# Reshaping a nanobody against bacterial thioredoxin

Our starting design was a nanobody that lay with its CDR3 along the surface loops of bacterial thioredoxin. Every structure and binding outcome here came from computational prediction, and none from an experiment.

The target: MSAAKDVTDATFQAEVLENSKPTIVDFWAEWCGPCRQLGPVLDALAAEHAEQVDVVKVNVDDNPAIASQYGITSIPAVYLFANGEVAKTSIGAKPKSALEKEFAEYLTPSA

The starting nanobody: EVQVVESGGGLVQPGGSLRLSCAASGFTSSHILLAMAWYRQAPGNQHERVAIITRDGSTDYRDSVKGRFTISRDNAKNTGYLQMNSLKSEDTAVYYCATYWSHIYNPNVYDGYWGQGTQVTVSS

Co-folded model of the target and the binder:
């Protein structure tokens, strides 16, 4: 079970697009086994990089408008938003180290 | 690749019924259909989920359609249905079937395939 904040069609603008920190969004569904496997991985990533990024989740069954807007056709889908825009994407359950490589640009403190 | 085709839409008077069908093709024996859902979109509105049925037969419905719509699936044919009774003008929309699949050779991701939609119009 992921500890990430649930974000909805109604709250996505404020929580993700208007967030001053880069925000990782986990697109998932209850019936999705690999999505449930990825939750703890993202919780660990969030804890280690809390000063650099926020991590939230969006249930695609409950929030079809946001899922449709971003073309979410495969889950789990992990999108990193920066300055109101999609900056990185990752599809499928992956180990923490793989996600850290993909998102490294946003997980490293700036000078 | 998996293709999804909806059928059964049309023009109907308030209080009438329609049965939508959702047929999947292009799958292989390594594909497992995990869930089927019906979404709808009226002009000027965002997509909304109408109903979902999972592989174990569990269902969930949007509150506005509970008691009027019934989702079902035929696992042998990878086909789903939406029985729509007591239709109202606010049910007018394009109805889309979404199907979600696992694949035995790539178990870390589930893929969704949507059809092109079928128009349902409820008008007197």

Numbering runs sequentially along each chain, without an antibody scheme. In CDR3, N108, Y110 and G112 made backbone hydrogen bonds to target A93, I75 and T73, respectively. Binder I52, Y100 and Y110 gathered around target W31. From the framework, Y39 and Q46 rested against target P64 and A65, and R49 formed a salt bridge with target D61.

## Trial 1: A35V

We began in CDR1, where A35 had no lasting contact with the target. Put simply, A35V made the binder stick more tightly in the prediction. Valine reached target W31, probably by filling space that alanine left open, and binder Y100 gained contact with target I75. This became the parent, our best design so far.

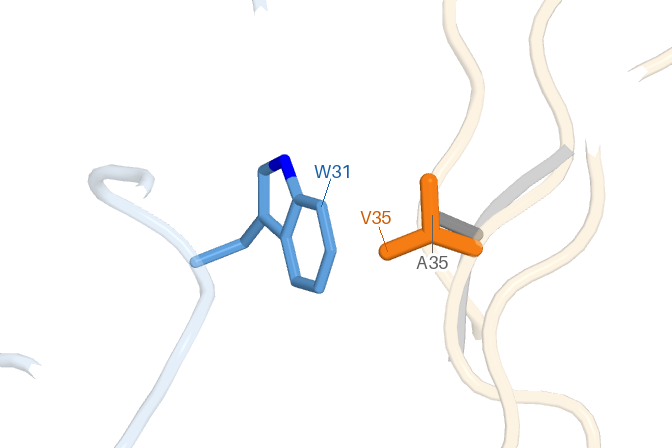
A35V beside target W31, with the old side chain gray, the new one orange and the target blue. Each close-up shows one of several predicted models, with close polar atoms joined by dashes; the discussion ignores those that don't recur across predictions.

## Trial 2: V35Y and V109F

Binder V35 touched target W31, and V109 in CDR3 touched target S74 and G92. Making both aromatic left a far weaker predicted binder, so the parent stayed. No reliable pose emerged. Crowding was plausible, but either ring could have caused it.

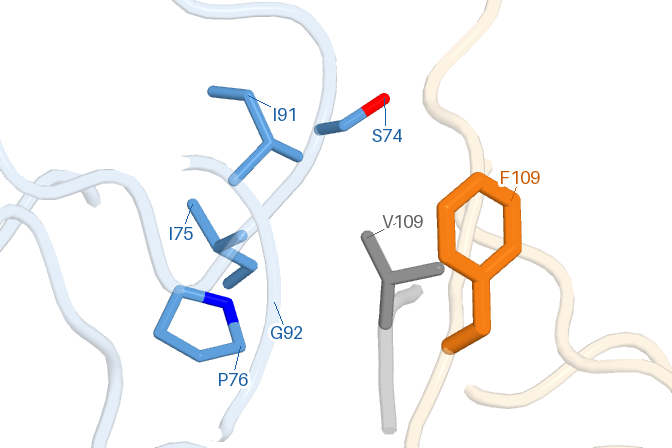
V109F overlaid on the parent's pose, near target S74, I91 and G92.

## Trial 3: Y110L and G112S

Binder Y110 lay against target W31, C32 and P34, while G112 bonded to target T73. What happened to predicted binding with Y110L and G112S was that it stayed about level, and neither was kept. Serine added a hydrogen bond to the T73 backbone, leucine lost P34, and binder Y100 and V109 shed some packing. A gain may have offset a loss.

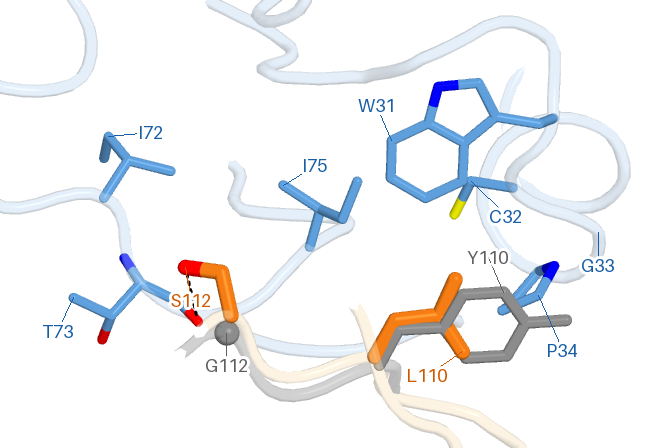
Y110L and G112S with target W31, C32, P34 and T73.

## Trial 4: Y100W and G112S

Here G112S, beside target T73, was paired with a change at CDR3's Y100, which touched target W31 and I75. Put simply, the pair tightened predicted binding, and both entered the parent. Tryptophan extended the packing to target V60, T73 and S74, and serine again made its extra bond. Either could have explained the gain.

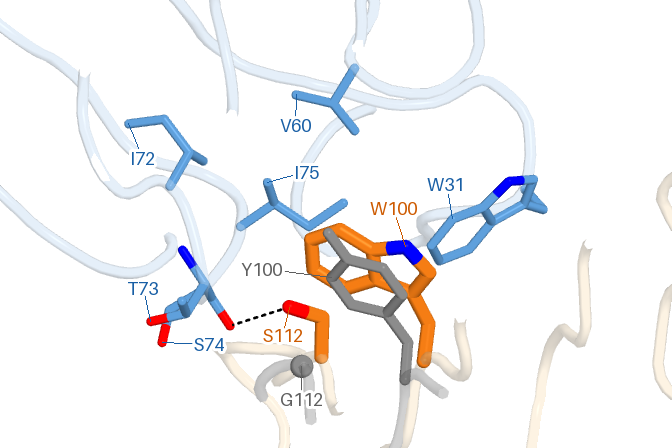
Y100W and G112S with target W31, V60, T73, S74 and I75.

## Trial 5: W100S and D111N

Binder W100 covered that broad patch, and D111 hydrogen-bonded to target S74. W100S with D111N left a far weaker predicted binder, which was discarded. It could not be placed reliably on the target. Losing the large ring, the negative charge or both may have unseated CDR3.

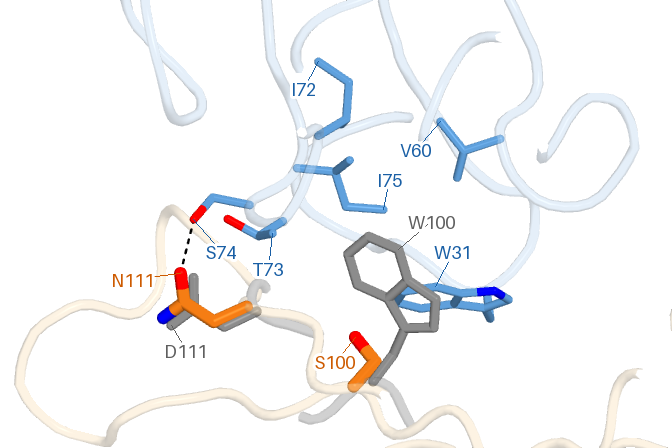
W100S and D111N with target W31, V60, S74 and I75.

## Trial 6: W100L

Now leucine alone replaced binder W100, which spanned target W31, V60 and T73 through I75. Predicted binding went down, and tryptophan stayed. Leucine reached only W31 and I75, and the framework lost its salt bridge to target D61 and Y39's packing against target P64. A smaller, nonaromatic side chain perhaps let the whole binder shift.

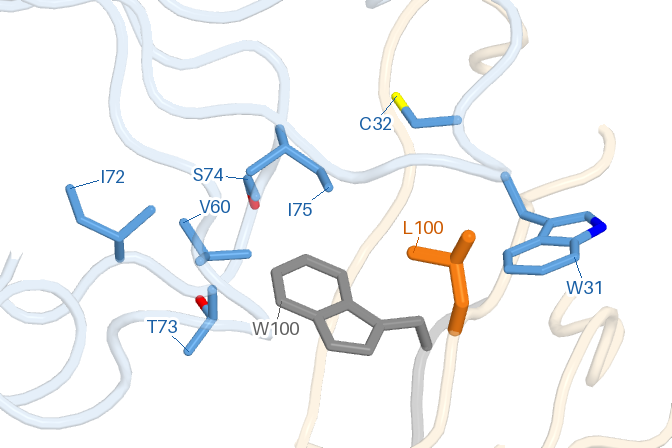
W100L with target W31, V60, T73, S74 and I75.

## Trial 7: V35A

Binder V35, resting on target W31, went back to alanine. Put simply, V35A made the modelled binder stick far less tightly, so valine was retained. Alanine touched W31 too in this setting, so the contacts alone did not explain the drop. Valine's branches may have given a snugger fit.

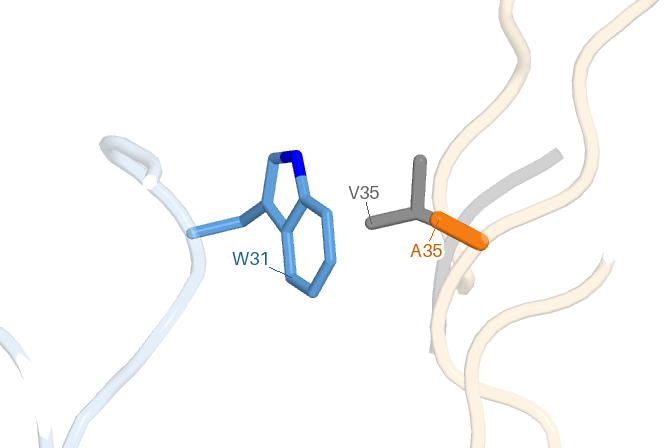
V35A beside target W31.

## Trial 8: Y110F

This change took the hydroxyl off binder Y110, whose ring met target W31, C32 and P34. Y110F left a weaker predicted binder and was dropped. Phenylalanine kept the same contacts, but neighboring V109 traded target S74 and G92 for I91. The hydroxyl may have helped position the loop, though no bond of its own accounted for that.

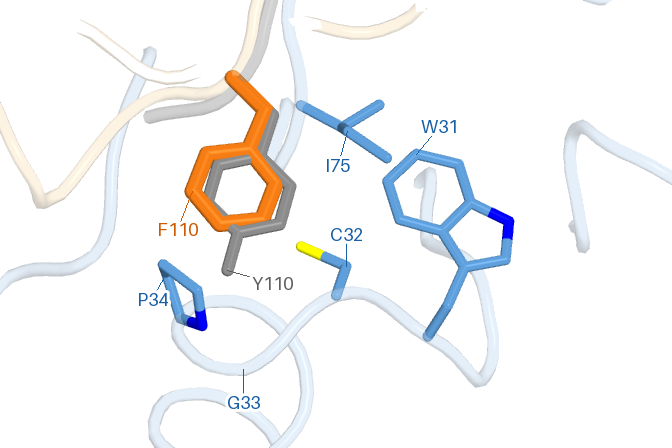
Y110F with target W31, C32 and P34.

## Trial 9: S112W

Binder S112 held target T73 through both backbone and side chain. What happened to predicted binding with S112W was that it fell sharply, and serine stayed. Tryptophan gained packing on target P64, A67 and T73, but the side-chain hydrogen bond vanished, and binder W100 lost target T73 and S74. The new bulk probably displaced a better arrangement.

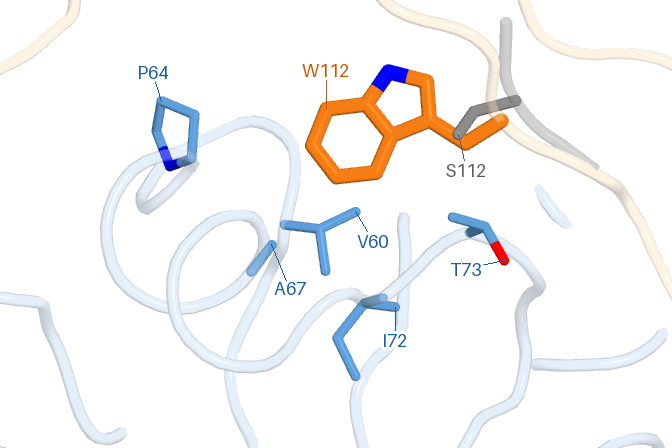
S112W with target P64, A67 and T73.

## Trial 10: L34I

Back in CDR1, L34 had no consistent contact with the target. Put simply, L34I made the binder stick more tightly in the prediction, and it joined the parent. Isoleucine only grazed target W31, which hardly explained the gain. Branching nearer the backbone may have steadied the loop beside binder V35.

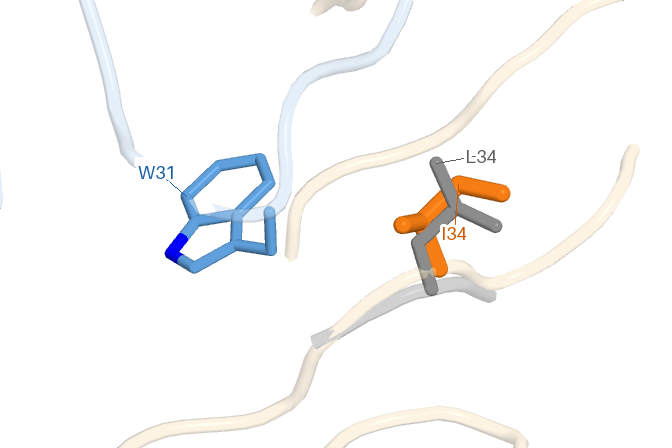
L34I near target W31.

## Trial 11: W100S and Y110H

Binder W100 and Y110 both leaned on target W31 and nearby loop residues. Changing them to serine and histidine left a far weaker predicted binder, and the parent stood. Serine touched only W31, histidine lost W31, and binder S112 lost its side-chain bond to target T73. Reduced nonpolar packing was a likely cause, with each change's share unknown.

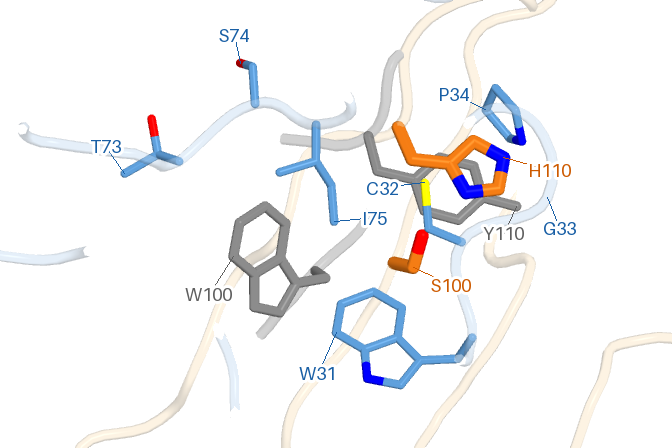
Y110H and W100S with target W31, C32, P34 and I75.

## Trial 12: N108L

In this parent, binder N108 sat against target A93 and bonded to it through backbone and side chain. With N108L, predicted binding stayed about where it was, and the parent was unchanged. Leucine gave up the side-chain bond but preserved the packing and backbone bond, which apparently sufficed.

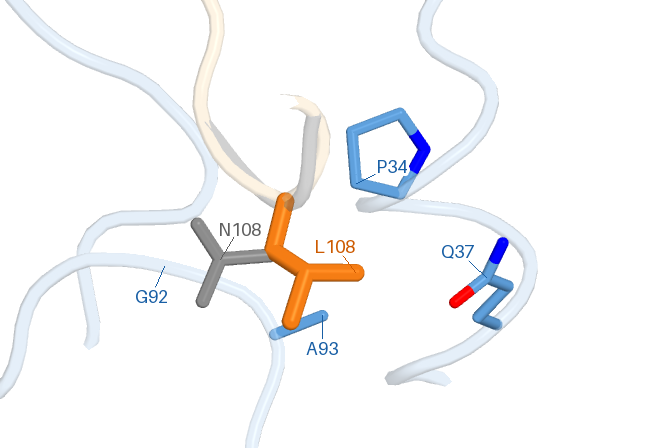
N108L with target P34, Q37, G92 and A93.

## Trial 13: N108K

The same asparagine, against target A93, next became a positively charged lysine. Put simply, the binder was predicted to stick much as before, and asparagine remained. The backbone bond and packing survived again, suggesting that this position worked largely through its main chain.

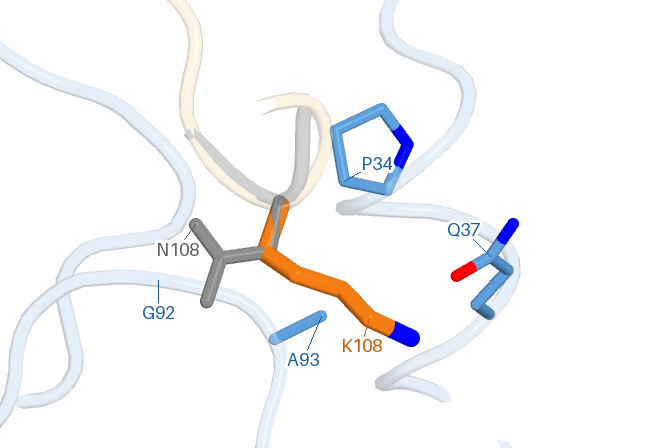
N108K with target P34, Q37, G92 and A93.

## Trial 14: W100Y

Binder W100, covering target W31, V60 and T73 through I75, returned to tyrosine. W100Y left an about equally good predicted binder, and the parent kept tryptophan. Tyrosine touched only W31 and I75, so an aromatic ring there seemed enough. That pointed toward G112S as the source of the gain in trial 4, although the parent had since acquired I34.

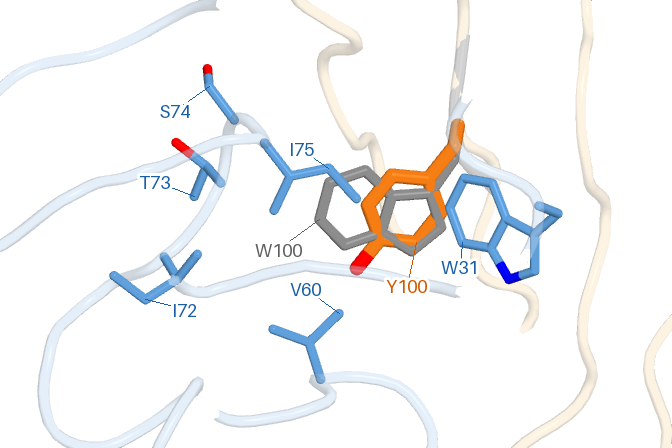
W100Y with target W31, V60, T73, S74 and I75.

## Trial 15: V35F and D111N

Binder V35 met target W31, and D111 bonded to target S74. What happened to predicted binding with V35F and D111N was that it dropped steeply, and the pair was rejected. Both contacts persisted, so they offered no explanation. An oversized ring or a lost charge could have been responsible, but neither change was tried alone.

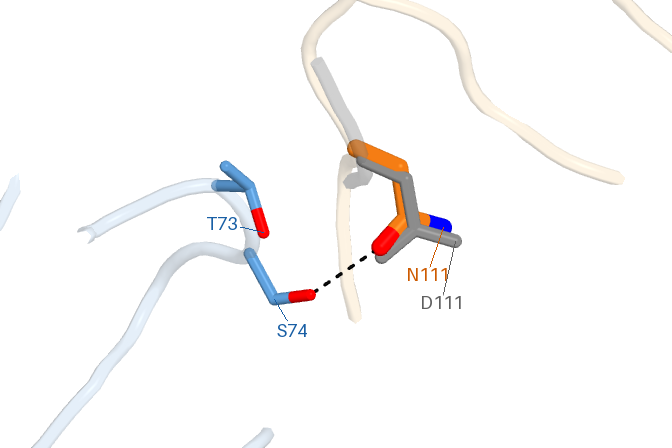
D111N with target T73 and S74.

## Trial 16: I34L and N108V

Binder I34 brushed target W31, while N108 held target A93. Put simply, I34L with N108V loosened predicted binding, and the parent stayed. Leucine made no steady contact, binder I52 lost W31, and valine kept A93 without the side-chain bond. Earlier trials made I34L the likelier cause, though valine was never tested alone at 108.

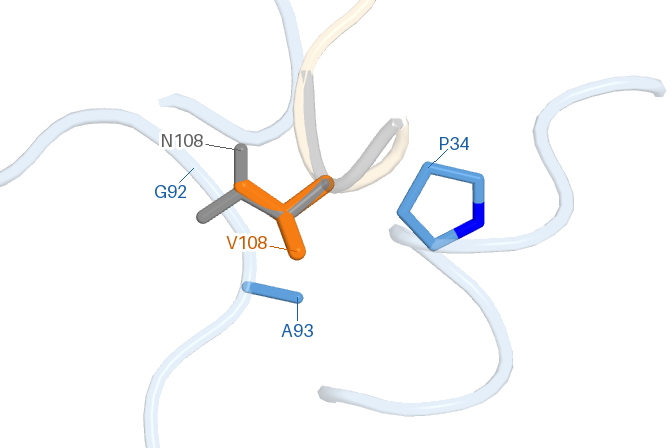
N108V with target P34, G92 and A93.

## The resulting design: L34I, A35V, Y100W and G112S

The best design overall came from trial 10. It had a confidently modelled interface and was predicted to bind far better than the starting nanobody.

Its sequence: EVQVVESGGGLVQPGGSLRLSCAASGFTSSHILIVMAWYRQAPGNQHERVAIITRDGSTDYRDSVKGRFTISRDNAKNTGYLQMNSLKSEDTAVYYCATWWSHIYNPNVYDSYWGQGTQVTVSS

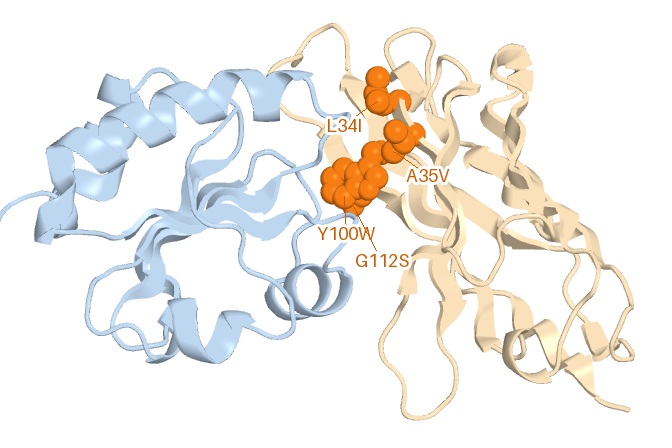
The whole final complex, with the target pale blue, the binder pale orange and the changed side chains as orange spheres.

So what did this target want from a binder? The predictions favored close nonpolar packing around target W31, supplied by valine at binder position 35, isoleucine at 52, tryptophan or tyrosine at 100 and tyrosine at 110, with isoleucine nearby at 34.

They also favored a CDR3 whose backbone bonded to target A93, I75 and T73. Binder position 108 accepted asparagine, leucine or lysine, whereas 112 appeared to suit a small hydrogen-bonding serine. The best design retained binder V109 and D111 against target S74, and framework Y39, H47 and R49 on the patch formed by target D61 and P64.

The predictions argued against alanine at binder position 35, leucine at 100, phenylalanine at 110 and tryptophan at 112. Aromatics at 35 or 109, serine at 100, histidine at 110 and asparagine at 111 also deserved caution, though each fared badly only in trials that included a second change.